Mutating a minibinder against the CG43867 PH domain

The surface this binder covered lay across several strands and neighbouring loops of the PH domain of CG43867, an uncharacterized Drosophila melanogaster protein. It combined a hydrophobic patch of leucine and methionine with polar groups and positively charged side chains. All structures and binding outcomes described here were predicted by computer, and none was measured in an experiment.

Target sequence: KPTVQGWVTKVKNGHPKKCWCVLLGKMFLYFKAPAETNPLGQINMRDARVEEVEHVSDSDSEEREDAAQDQARLTVAIYPAHQGPTYLILSGKPERDNWLYHLTVVSG

Starting binder, 70 residues: SEERRRLEAEMDSLMERMDPLVERFGPFDAETDEEANAPLSGEQRRQRAAARAENDRLFREYVRAYRRLQ

From the binder's first helix, Met15 and Met18 met target Met27. In the following loop, binder Asp29 formed a salt bridge with target Lys10 and a hydrogen bond with target Tyr30. The third helix laid Phe59, Tyr62 and Tyr66 along the hydrophobic patch. Each mutant was compared with the parent, meaning the best design so far, and its mutations were kept only if it scored above that parent.

M15S scored below the parent. In the first helix, Met15 had rested against target Lys26, Met27 and Asn44, whereas the serine mutant could not be placed reliably. Serine was probably too short to reach those neighbours.

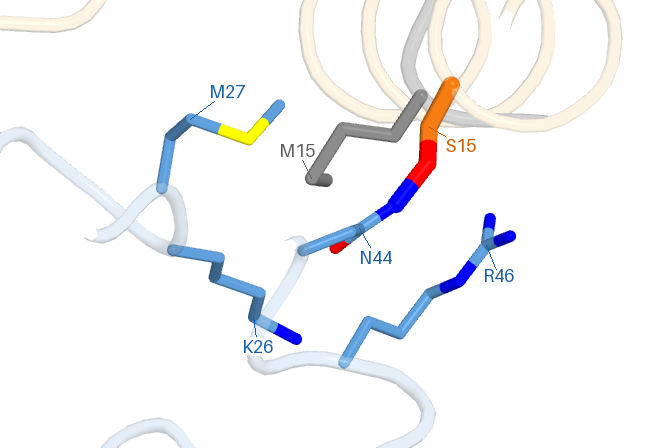
M15S is shown near target Lys26, Met27, Asn44 and Arg46, with the old side chain gray, the new one orange and target residues blue. These views use one predicted model apiece and draw its polar contacts as dashes; the discussion ignores those that don't recur across predictions.

A30K, in the binder's loop, scored about level with the parent. The hydrogen bond to target Leu40 survived, as might be expected of a bond between two backbones. The lysine also leaned on Leu40, while binder Met15 lost touch with target Met27.

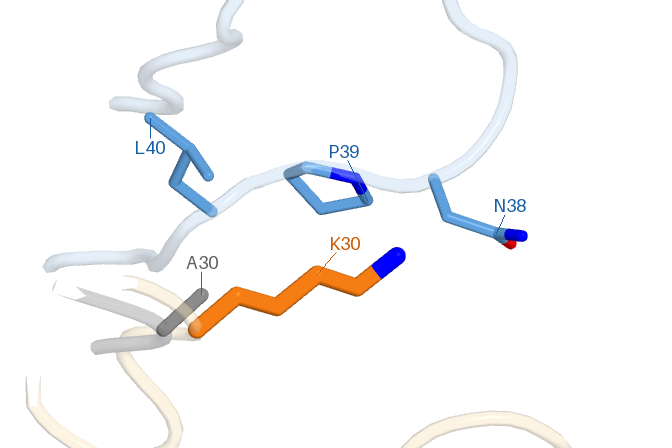
A30K is shown with target Asn38, Pro39 and Leu40.

With E31R, the binder scored below the parent. This loop glutamate had formed a salt bridge with target Lys17, and the mutant had no dependable binding pose. Putting a positive charge beside a lysine plausibly turned attraction into repulsion.

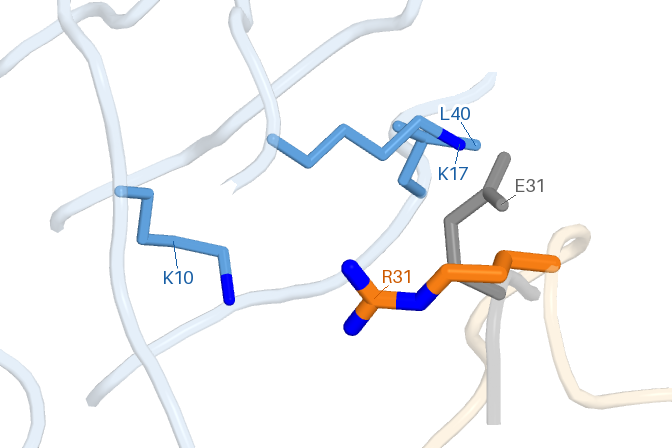
E31R is shown with target Lys10, Lys17 and Leu40.

Y62M, in the third helix, scored below the parent. Tyr62 had hydrogen-bonded to the backbone of target Leu24 and Lys26 while lying against Met27. The mutant's placement was uncertain, perhaps because methionine offered neither the hydroxyl nor the flat ring.

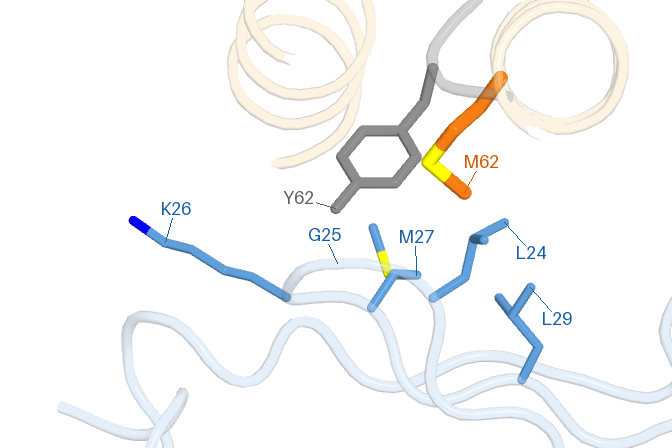
Y62M is shown with target Leu24, Lys26 and Met27.

One helical turn along, Y66A scored about the same as the parent. Tyr66 had touched target Lys1, Leu24 and Gly25 and hydrogen-bonded to the Lys1 backbone. Alanine kept only the Leu24 contact, but binder Gln70 took over both interactions with Lys1, which may have compensated.

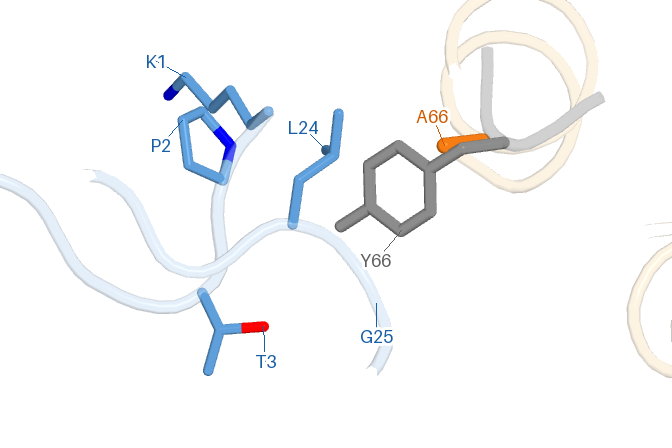
Y66A is shown with target Lys1, Leu24 and Gly25.

The Y66M mutant scored below the parent. Methionine could not supply the tyrosine's hydrogen bond to target Lys1, and no trustworthy pose emerged. Since alanine also lacked that bond, the contacts left the difference unexplained.

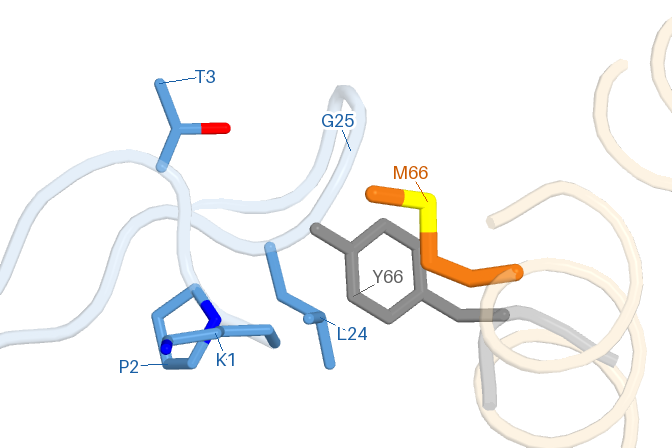
Y66M is shown with target Lys1, Leu24 and Gly25.

Y66E roughly tied with the parent. Like alanine, glutamate touched only target Leu24, while binder Gln70 settled against target Lys1. An aromatic ring therefore seemed dispensable here, although not every replacement was tolerated.

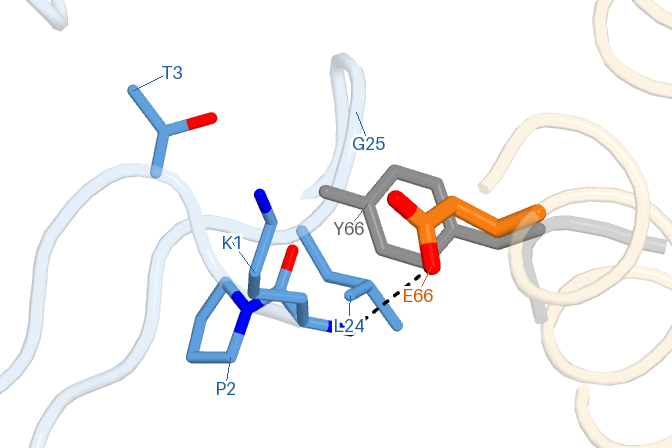
Y66E is shown with target Lys1, Leu24 and Gly25.

Back in the first helix, M15Y scored below the parent, and its position on the target was uncertain. A broad, rigid ring may have fitted poorly where flexible methionine had nestled among target Lys26, Met27 and Asn44.

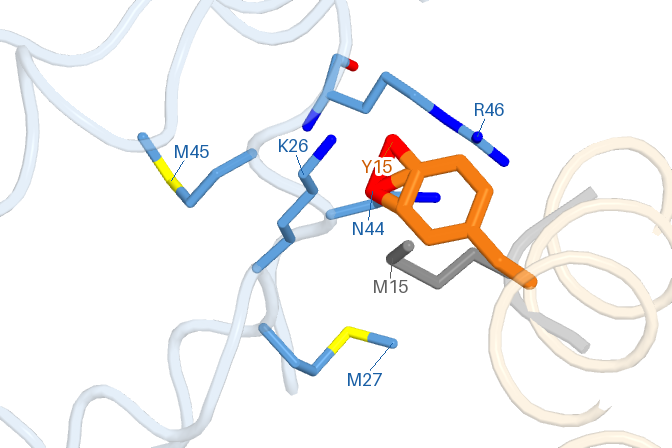
M15Y is shown with target Lys26, Met27, Asn44 and Arg46.

Y62I scored below the parent and yielded no reliable pose. Isoleucine, like methionine, could not reproduce the tyrosine's hydrogen bonds to the backbone of target Leu24 and Lys26. Hydrophobic bulk alone appeared insufficient at this third-helix position.

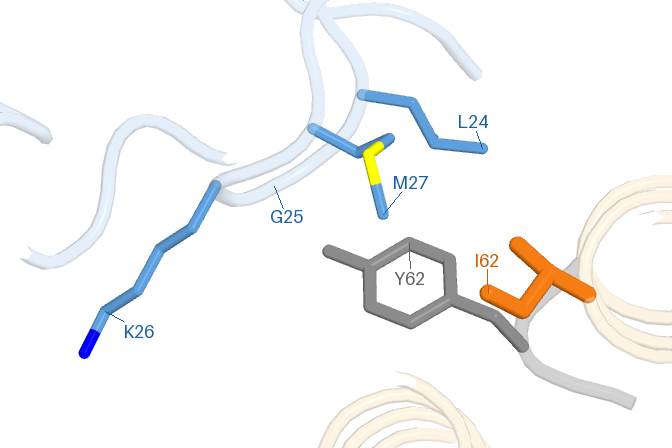
Y62I is shown with target Leu24, Gly25, Lys26 and Met27.

E16Y, in the first helix, scored on a par with the parent. Glutamate's salt bridge with target Arg46 disappeared, but tyrosine still lay against that arginine. Either the charge pair contributed little or the ring made up for it.

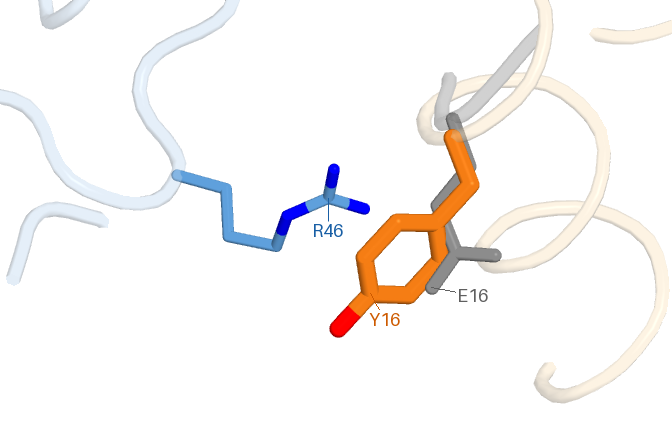
E16Y is shown with target Arg46.

The loop mutation P27A scored far above the parent and was carried forward. Proline had only grazed target Lys12 and Gln83, and alanine merely brushed Lys12 and Tyr30. The gains lay elsewhere: binder Asp19, Val22 and Tyr62 now packed against target Asn44, Gln42 and Leu24, respectively, and Asp19 no longer sat near the like charge of target Asp47. Proline restricts the backbone, so removing it may have let the flanking parts of the binder settle more closely.

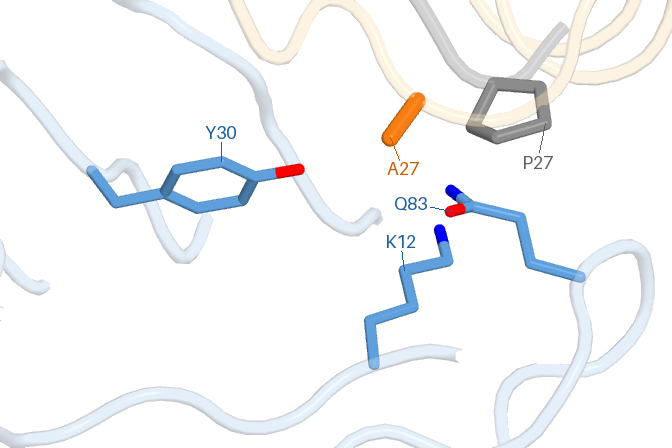
P27A is shown with target Lys12, Tyr30 and Gln83.

D12I+V22P+E23F+Y66S scored far below the new parent. The binder adopted a different pose, with position 12 trading its salt bridge to target Lys26 for contact with target His15. The other three positions, previously against target Gln42, His82 and the Lys1 and Leu24 region, made no lasting contact. Proline may have distorted the first helix, but no single mutation could be blamed.

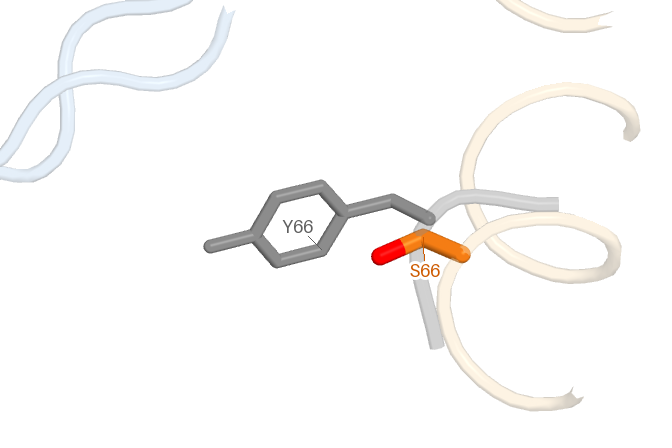
Y66S is shown with the old binder overlaid on the new pose and no target residue near enough to draw.

M15N scored far below the parent. No dependable pose remained, possibly because the shorter, polar asparagine could not replace methionine's packing against target Lys26 and Met27 in this parent.

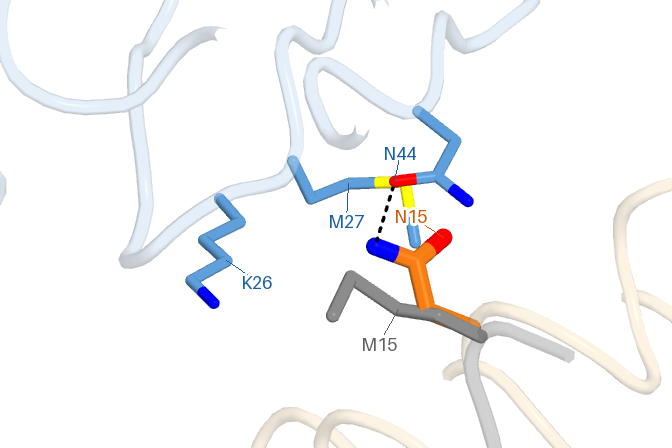
M15N is shown with target Lys26, Met27 and Asn44.

Reversing a first-helix charge with E23K gave a mutant that scored below the parent. Lysine touched target His82 just as glutamate had. However, binder Asp12 switched its salt bridge from target Lys26 to Arg46, and binder Asp19 again approached target Asp47, suggesting an indirect electrostatic cost.

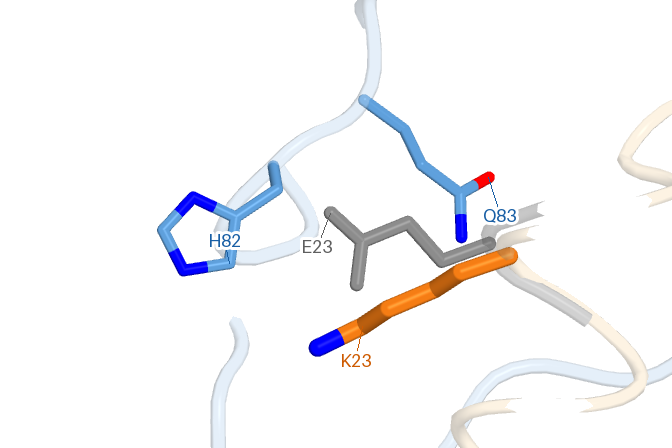
E23K is shown with target His82 and Gln83.

F59L, in the third helix, scored above the parent and was kept alongside P27A. Leucine met target Leu29 and Pro39 as phenylalanine had, while the salt bridges from binder Asp12 and Glu31 to target Lys26 and Lys17 vanished. The smaller hydrophobic side chain may have fitted more comfortably, but the contacts did not explain the gain.

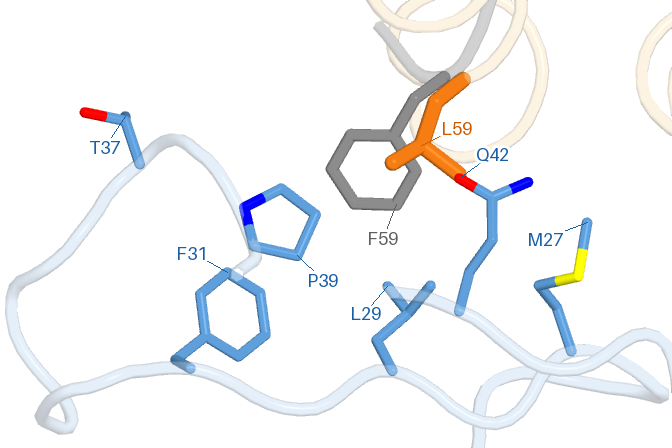
F59L is shown with target Met27, Leu29, Pro39 and Gln42.

Tried on this updated parent, M15N scored far below it. Asparagine touched target Asn44 but gave up methionine's contacts with Lys26 and Met27. The salt bridge from binder Glu31 to target Lys17 returned, apparently without offsetting the lost packing.

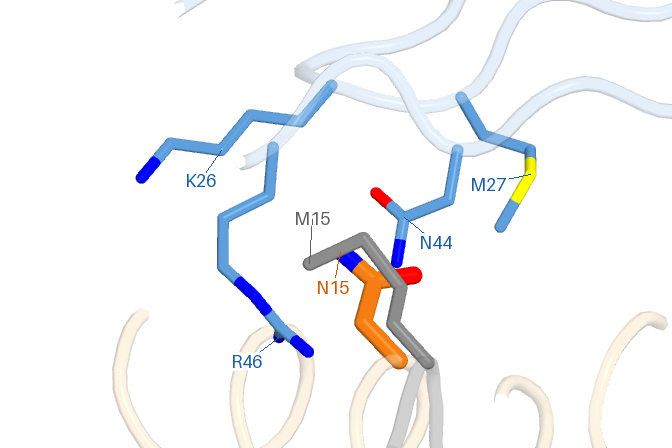
M15N is shown with target Lys26, Met27, Asn44 and Arg46.

M15N+E31D+D33E+A53V scored above the parent, and all four mutations were kept. This time Asn15 hydrogen-bonded to target Asn44 and Arg46. In the loop, Asp31 formed a salt bridge with target Lys17, which Glu31 had only skimmed. Positions 33 and 53, in the second and third helices, had no stable target contact before or after. Binder Asp19 gained a hydrogen bond to target His82, and binder Val63 and Tyr66 reached target Leu24 and Pro2, while binder Glu16 and Leu59 let go of target Arg46 and Pro39. The accompanying mutations may have positioned asparagine to use its amide group, but their individual contributions could not be separated.

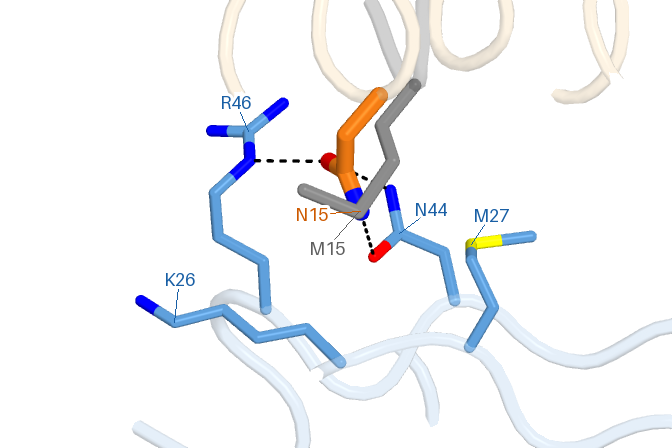
M15N, one of the four mutations, is shown with target Lys26, Met27, Asn44 and Arg46.

T32D scored far below the parent. The loop threonine had lightly touched target Asn13, and aspartate instead grazed Lys12. Farther away, binder Asn15 and Asp19 lost their hydrogen bonds to target Arg46 and His82, and binder Ala27 left target Gln83. Although Asp19 gained a salt bridge with Arg46 and binder Leu59 regained target Pro39, the loop change seemed to have unsettled the wider interface.

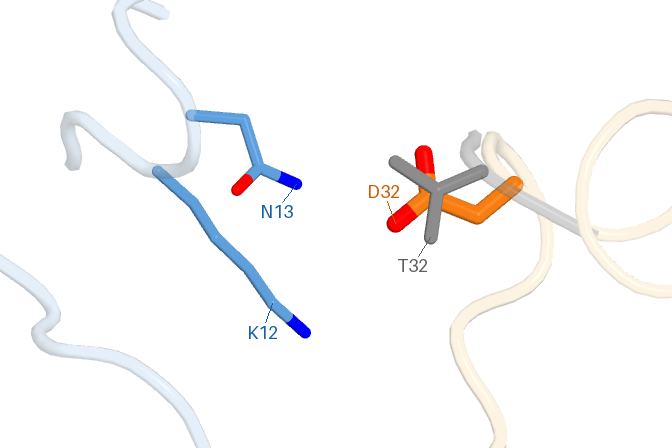
T32D is shown with target Lys12 and Asn13.

The best design overall carried M15N+P27A+E31D+D33E+A53V+F59L. It scored far above the starting binder, and its interface was predicted with confidence.

Final binder: SEERRRLEAEMDSLNERMDPLVERFGAFDADTEEEANAPLSGEQRRQRAAARVENDRLLREYVRAYRRLQ

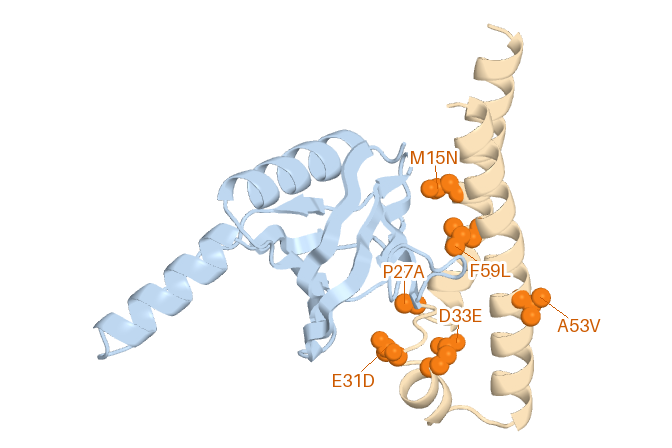
The whole final complex is shown with the target pale blue, the binder pale orange and the side chains that differ from the start as orange spheres.

Against this target, the predictions favored tyrosine at binder position 62, where it both covered the hydrophobic patch and hydrogen-bonded to the target backbone. They preferred leucine to phenylalanine at 59 and alanine to proline at 27. An acidic side chain at 31 suited target Lys17, while binder Met18, Asp19, Asp29 and Asn55 made persistent contacts but were never mutated. Position 15 depended on context: methionine scored above every single replacement, and asparagine was favored only in the combination where it bonded to target Asn44 and Arg46. Positions 16, 30 and 66 tolerated some change. The predictions argued against methionine or isoleucine at 62, methionine at 66, positive charges at 23 or 31, aspartate at 32, and the combination that put proline into the first helix.